The target is the LysR substrate binding domain protein from Entomobacter blattae.

Target sequence: MADSSLRVRRICNVRRLLVGSPEYFQKHGRPEHPNDLVHHDCLGYVYLPTPGVWRFIHEQSGETVSVVPSGRLRANNGDALTASLCAGLGIAVQPEFTIWKELETGALEAVMLDWSLPHLTLNAVMPPGTLRPARVMLVTDFLVEELRKALWAYYKYHKNRVFLP

Starting minibinder sequence: MIEDYEIDIRPVEYNGQEYLAVEIRVRTEDGEFNGVAFIPADGNPEDTSPEESREMAREALGYSEEEVDNMILFVLTYEDDDQ

Predicted complex (target, then binder):
């Protein structure tokens, strides 16, 4: 039921990237394999009851490696996590759009790119009884682009005012 | 065709977790489409099932049950690997 092609439409993928500041990597080295992450400070959120599991997939071979991130610092919100990353306090897996500005400016750097994480998928779930699937698809395609723009603008303007006045 | 739209974005807290709530209203020649997205601050899609998104729309954003029943929900999931 939850994944019916008539009621649920997959729209796009959202990349997740392993990121940290260039200064952090200059001091601690750049990981090349997921097992290297045991030697790194992995940042997380204080409100999560357990650390997640980061599952990496090697692009060329299809090999999978799972690691449990560990580290000394946990942030209480996304802005604090990004600030901690930019300050060189560790590394984290983040959805690309949440740190796009920092990637563009070079405050953060994505690493270990031959290993990917499962993407996030954005899905449109239609209301029951929708009678015009083609029209819903047209509106959904429009909304995907506008949602992407709005999220980028929110993170660009809101975060800039908080961190970079 | 699309005649007008509005997008409103604000942080909300629900059950002790932080989300970015995105409210979308689109007017077309054939009618109006409303939609919501709840983007978890930690990027964990387990917190945004369609049922949870409807509940958040009602309880955190104040939509009626009828309004929620007629919304397009934009939800994040893991591509092929739910936790």

All structures and outcomes here are computed predictions, not laboratory measurements.

The first design changes binder glutamate 18 to alanine, in strand 2, where the glutamate grazes target Asn77 and Gly78. When you put this mutation into the binder, predicted affinity holds. Ala18 rests against target Leu48, perhaps trading one minor contact for another. Only improvements are carried forward, so the starting design stays.

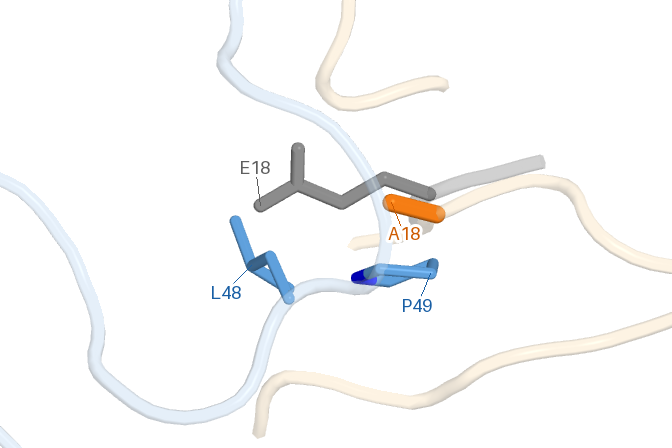
Glutamate 18 to alanine, with the old binder overlaid on the new pose: old side chain gray, new one orange, target Leu48 and Pro49 blue. Dashes in these pictures mark polar contacts in a single prediction; only those that persist from model to model count as bonds in the text.

Next come binder isoleucine 7 to valine, phenylalanine 33 to tyrosine and isoleucine 39 to alanine. Ile7 touches target Glu146 and Ala150, Phe33 meets target Val139, and Ile39 meets target Phe97. With these tried together, binding drops, per the model. No reliable pose emerges, so contacts cannot explain the loss.

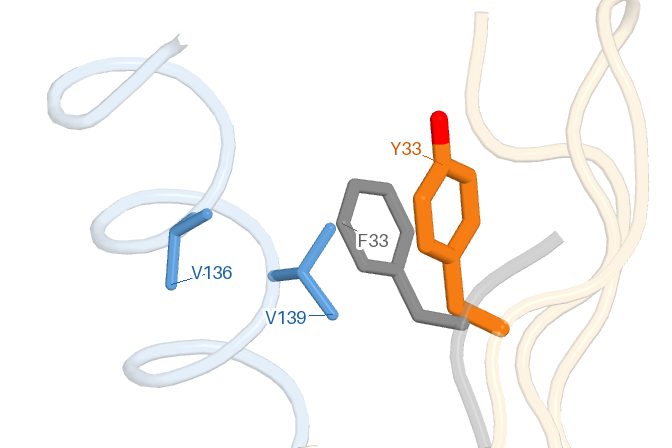
Phenylalanine 33 to tyrosine, overlaid on the earlier pose beside target Val136 and Val139.

Binder isoleucine 39 to alanine returns with isoleucine 72 to tryptophan and glutamate 79 to threonine. Ile72, in strand 4, skims target Ala124 and Val136, while Glu79 pairs backbones with target His119. When these enter the best design so far, predicted binding declines. The pose is again uncertain; the shared Ala39 is a suspect, but is never tested alone.

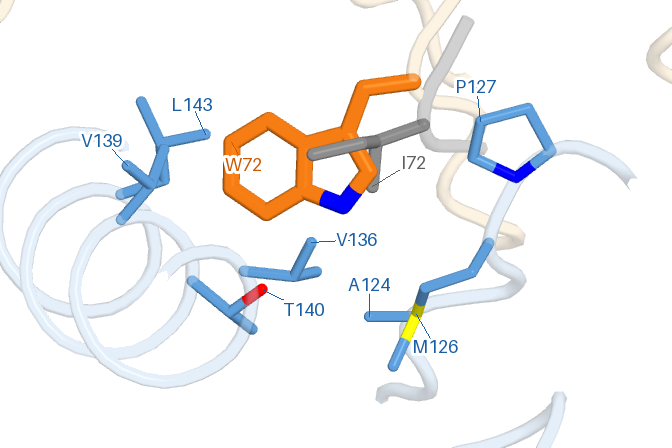
Isoleucine 72 to tryptophan, overlaid on the earlier pose near target Ala124, Met126 and Val136.

This design changes binder aspartate 30 to glutamate, glycine 43 to aspartate and isoleucine 72 to proline. Asp30 forms a salt bridge with target Arg135, and Gly43 brushes target Pro95 and Leu120. When you make these mutations, predicted affinity falls. The salt bridge survives, so the cost may lie in proline distorting a strand or the loop losing its flexible glycine.

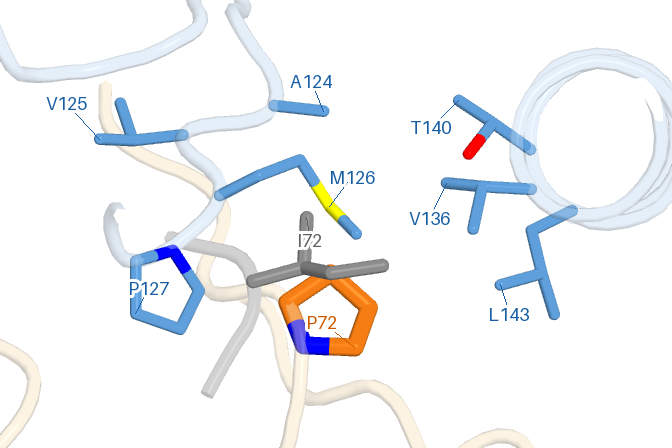
Isoleucine 72 to proline near target Val125, Met126 and Pro127.

Binder isoleucine 24 to methionine alters a strand 2 residue lying against target Leu143. With methionine tried, modelled binding holds steady. Met24 meets the same leucine, suggesting that either hydrophobic side chain serves.

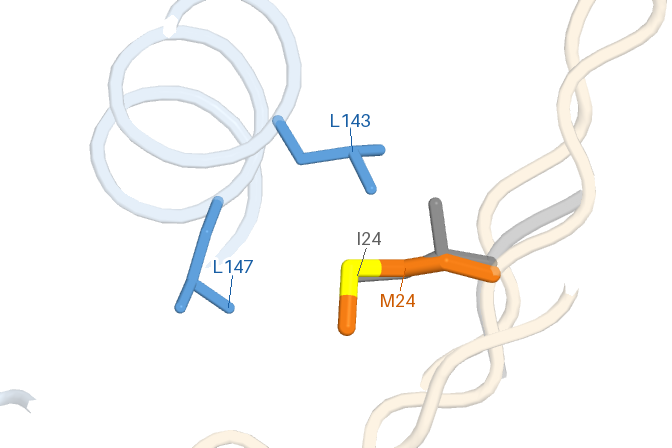
Isoleucine 24 to methionine beside target Leu143 and Leu147.

Binder valine 75 to arginine falls in strand 4, where the valine's backbone hydrogen-bonds to that of target Asn123. When it is introduced, predicted binding improves, and this becomes the best design so far. Arg75 keeps the bond and also leans on target Val125. Arginine's long hydrocarbon stem probably supplies packing beyond valine's reach.

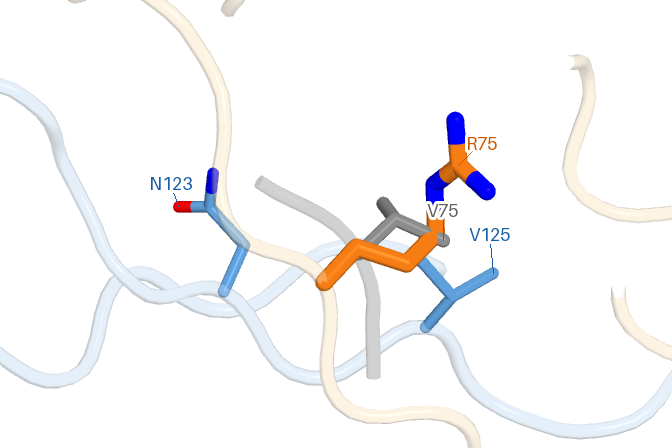
Valine 75 to arginine beside target Asn123 and Val125.

The next design combines binder glutamine 17 to arginine, alanine 37 to glycine and glutamate 52 to aspartate. Gln17 grazes target Tyr47, Ala37 grazes target Leu147, and Glu52 has no lasting partner. When you put these in, predicted affinity rises, and all three are kept. Arg17 lies against target Tyr47, while binder Ile39 moves from target Phe97 to Leu122. Gly37 and Asp52 make no consistent contact. Arginine suits aromatic rings, which may explain the gain, though its share is not isolated.

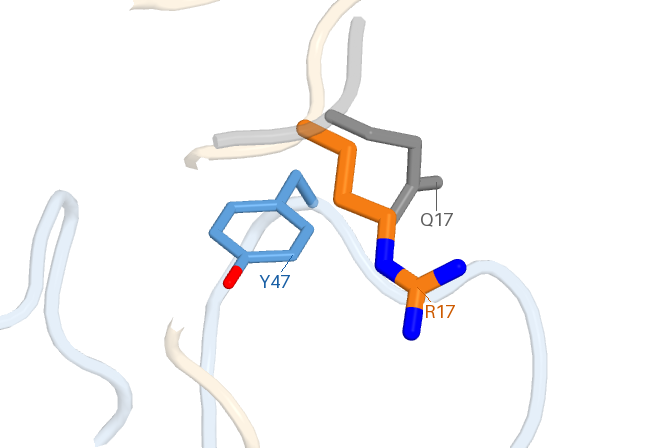
Glutamine 17 to arginine beside target Tyr47, with the old binder overlaid on the new pose.

Binder isoleucine 9 to valine, isoleucine 24 to glutamine and valine 26 to alanine all face helical target surface. Ile9 touches target Ala150, Leu151 and Tyr154; the others share target Leu143, with Val26 also reaching Val139 and Phe142. With these tried, binding rises, per the model, and all three are carried forward. Val9 loses target Leu151, which binder Leu20 picks up, and binder Tyr5 joins Gln24 and Ala26 at target Leu143. Trimming side chains may let the sheet settle better, but no single mutation can be credited.

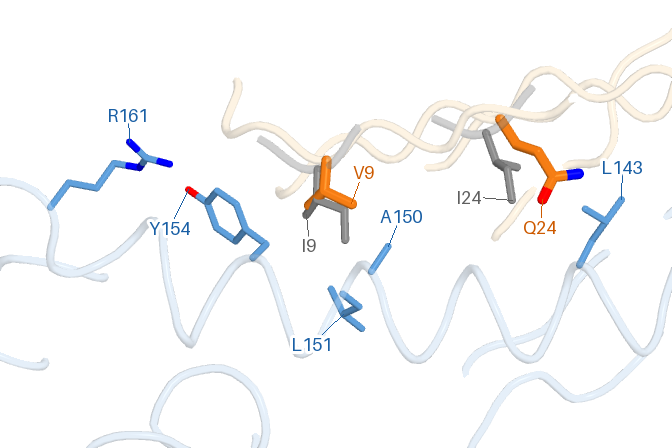
Isoleucine 9 to valine and isoleucine 24 to glutamine near target Leu143, Ala150 and Tyr154.

Now take binder arginine 17 to phenylalanine, aspartate 42 to valine and isoleucine 72 to alanine. Arg17 touches target Tyr47, loop residue Asp42 hydrogen-bonds to it, and Ile72 contacts target Ala124 and Met126. When these enter the best design so far, predicted binding declines sharply. The pose shifts, and neither Phe17 nor Val42 stays in contact. Removing the polar partners of target Tyr47 plausibly contributes.

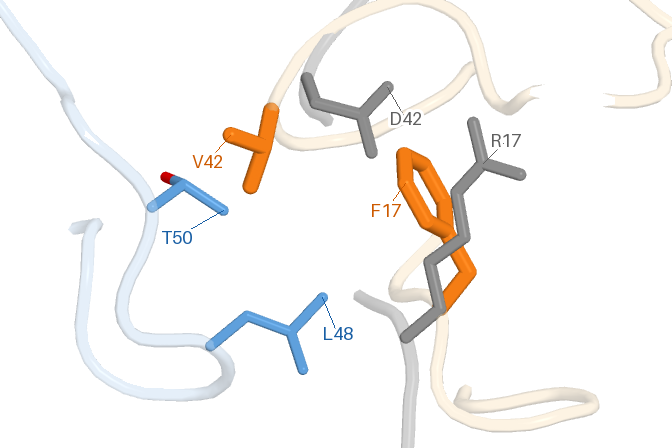
Aspartate 42 to valine and arginine 17 to phenylalanine, with target Leu48 and Thr50 and the old binder overlaid on the new pose.

Another design changes binder valine 9 to isoleucine, phenylalanine 33 to isoleucine and glycine 43 to alanine. Val9 touches target Ala150 and Tyr154, Phe33 covers target Val136, Val139 and Leu143, and Gly43 skims target Arg16. When you make these mutations, predicted affinity holds. Ile9 regains target Leu151 and Ala43's backbone hydrogen-bonds to target Arg16, but Ile33 loses target Leu143. Gains and losses may cancel.

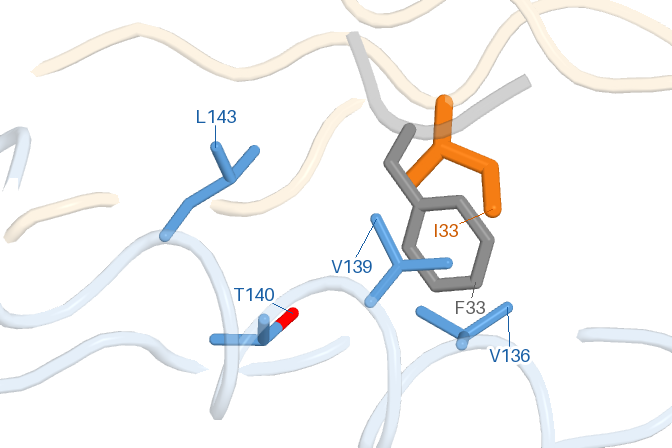
Phenylalanine 33 to isoleucine near target Val136, Val139 and Leu143.

Binder leucine 20 to methionine comes with alanine 26 to tyrosine and aspartate 42 to tryptophan. Leu20 nestles among target Leu151, Tyr154 and Tyr155, Ala26 meets target Leu143, and Asp42 bonds to target Tyr47. With these tried, modelled binding drops steeply. The binder shifts, Met20 moves to target Thr98, and Trp42 loses the hydrogen bond. The added bulk probably prevents the earlier fit.

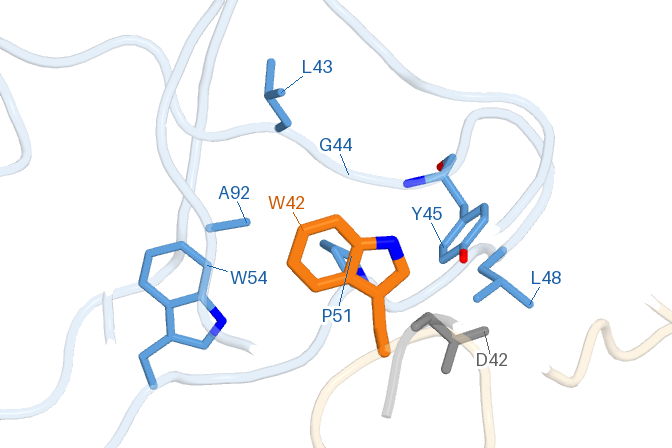
Aspartate 42 to tryptophan near target Gly44, Tyr45 and Leu48.

Next are binder glutamate 29 to aspartate, leucine 73 to tyrosine and phenylalanine 74 to tyrosine. Glu29 brushes target Arg135, Leu73 pairs backbones with target Val125, and Phe74 touches target Ile11, Ala124 and Leu147. When these are introduced, predicted binding holds steady. Tyr73 adds target Pro127, while Tyr74 loses target Ile11. The backbone pairing persists, which may explain the tolerance.

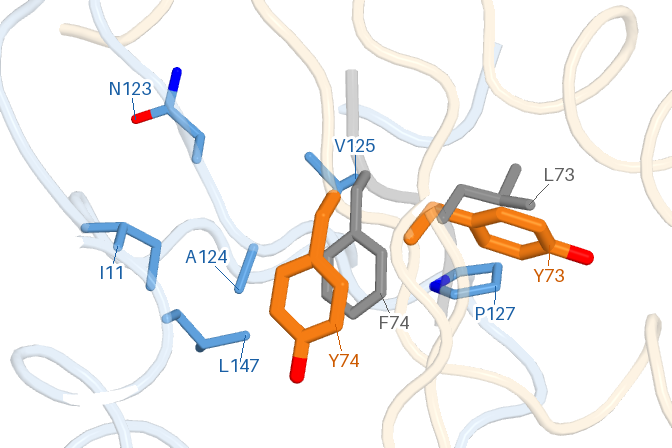
Leucine 73 to tyrosine and phenylalanine 74 to tyrosine near target Ala124, Pro127 and Leu147.

Binder leucine 20 to histidine changes only the strand 2 residue facing target Leu151, Tyr154 and Tyr155. When you put it in, predicted affinity falls. His20 turns to target Thr98, as Met20 did, and binder Ile7 and Val9 lose target Ala150. This hydrophobic patch appears to favor leucine's branched shape.

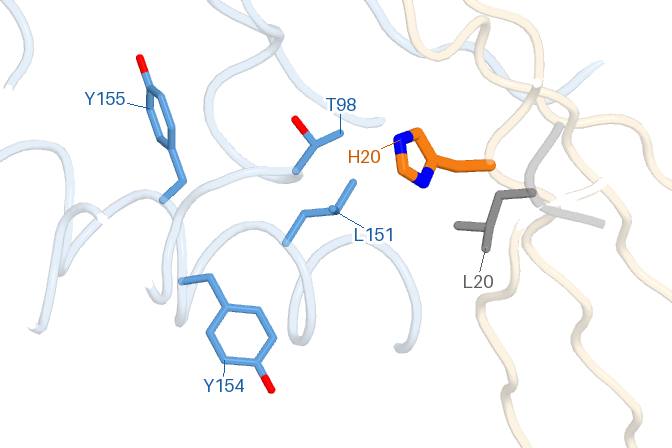
Leucine 20 to histidine with target Thr98, Leu151, Tyr154 and Tyr155.

Binder proline 45 to methionine alters a loop residue resting on target Leu120. With it tried, binding drops, per the model. Met45 keeps that contact, but binder Leu20 loses target Leu151. The cause is unclear; proline's rigidity may help shape the loop.

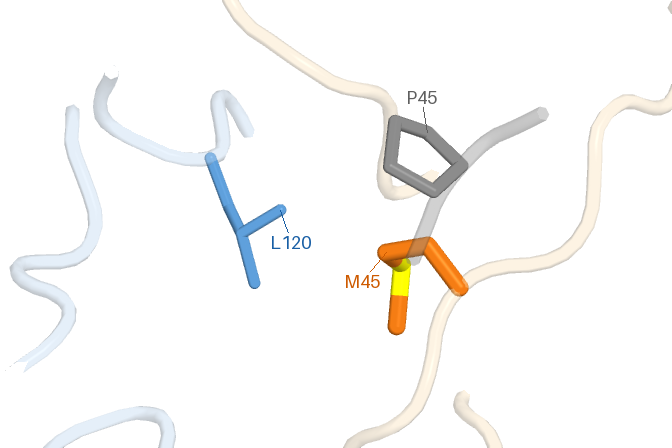
Proline 45 to methionine beside target Leu120.

Binder phenylalanine 74 to asparagine replaces the ring touching target Ile11, Ala124 and Leu147. When it enters the best design so far, predicted binding holds steady. Asn74 still reaches target Ile11 and Leu147, so the ring seems dispensable.

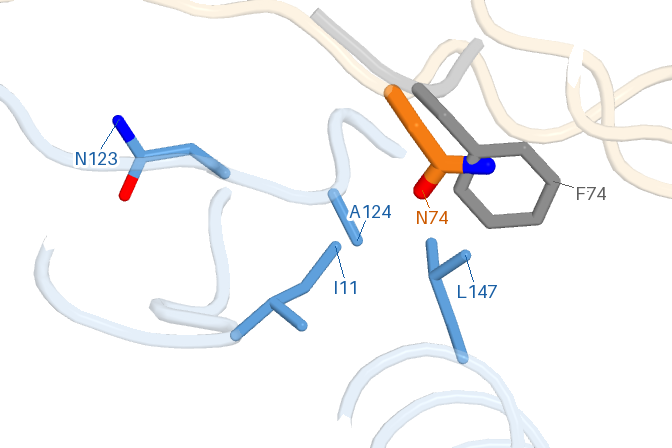
Phenylalanine 74 to asparagine near target Ile11, Ala124 and Leu147.

Binder alanine 41 to phenylalanine enlarges a loop residue that skims target Tyr45, Pro95 and Thr98. When you make this mutation, predicted affinity holds. Phe41 settles against target Phe97 and Thr98, but lost contacts at target Ala150, Leu151 and Tyr154 may offset that.

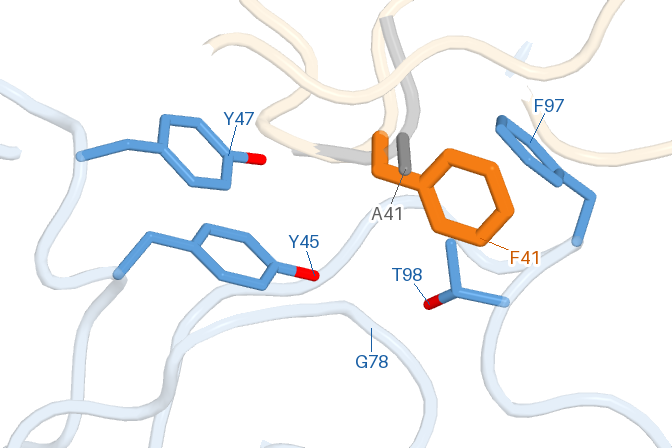
Alanine 41 to phenylalanine near target Tyr45, Phe97 and Thr98.

This design changes binder isoleucine 7 to tyrosine, threonine 28 to phenylalanine and leucine 76 to lysine. Ile7 contacts target Glu146, Leu147 and Ala150, Thr28 grazes target Val139, and Leu76 touches target Val14 and Leu120. With these tried, modelled binding drops sharply. In a shifted pose, Phe28 meets target Val139, but Tyr7 retains only target Ala150 and Lys76 only target Leu120. Extra bulk and a charge on hydrophobic surface could both contribute.

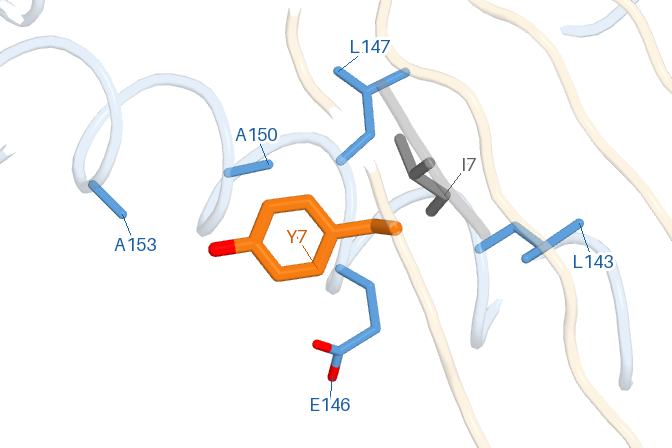
Isoleucine 7 to tyrosine near target Glu146, Leu147 and Ala150.

Binder glutamate 18 to aspartate comes with aspartate 69 to lysine and glutamate 79 to aspartate. Glu18 now touches target Tyr47 and Asn77 and hydrogen-bonds to target Gly78's backbone. Asp69 brushes target Pro127 and Pro128, and Glu79 bonds to target His119. When these are introduced, predicted binding declines. Asp79 gains a salt bridge to target Arg10, but Asp18 loses its contacts, probably because it is too short.

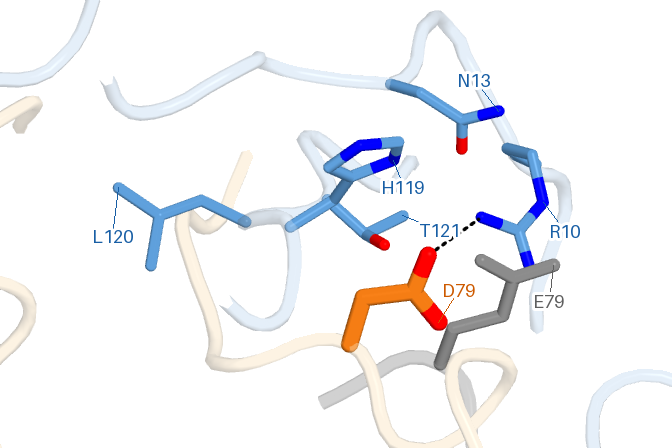
Glutamate 79 to aspartate near target Arg10, His119 and Thr121.

The best design overall is the eighth, carrying Val9, Arg17, Gln24, Ala26, Gly37, Asp52 and Arg75. It is predicted to bind far better than the start, with a confidently modelled interface.

Final sequence: MIEDYEIDVRPVEYNGREYLAVEQRARTEDGEFNGVGFIPADGNPEDTSPEDSREMAREALGYSEEEVDNMILFRLTYEDDDQ

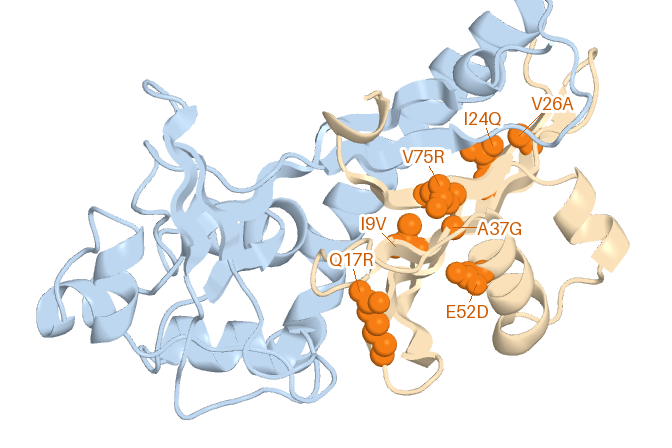
The final complex, with the target pale blue, the binder pale orange and mutated side chains as orange spheres.

The predictions favor a binder whose residues 73, 75, 77 and 79 pair backbones with the target from Val125 to His119. Arginine suits binder position 75, while 74 tolerates aromatic or polar side chains. Against the target's helices, they favor binder Leu20, with Ile7 and compact residues at 9 and 26. Around target Tyr47, they favor the binder's polar Arg17, Glu18 and Asp42, and against target Leu120, its Pro45 and Leu76.

The clearest things to avoid are histidine at binder position 20 and methionine at 45. Designs with several mutations also argue, less directly, against large rings at 7 and 26, hydrophobic replacements at 17 and 42, shortening 18 or 39, replacing Ile72, and placing a charge at 76.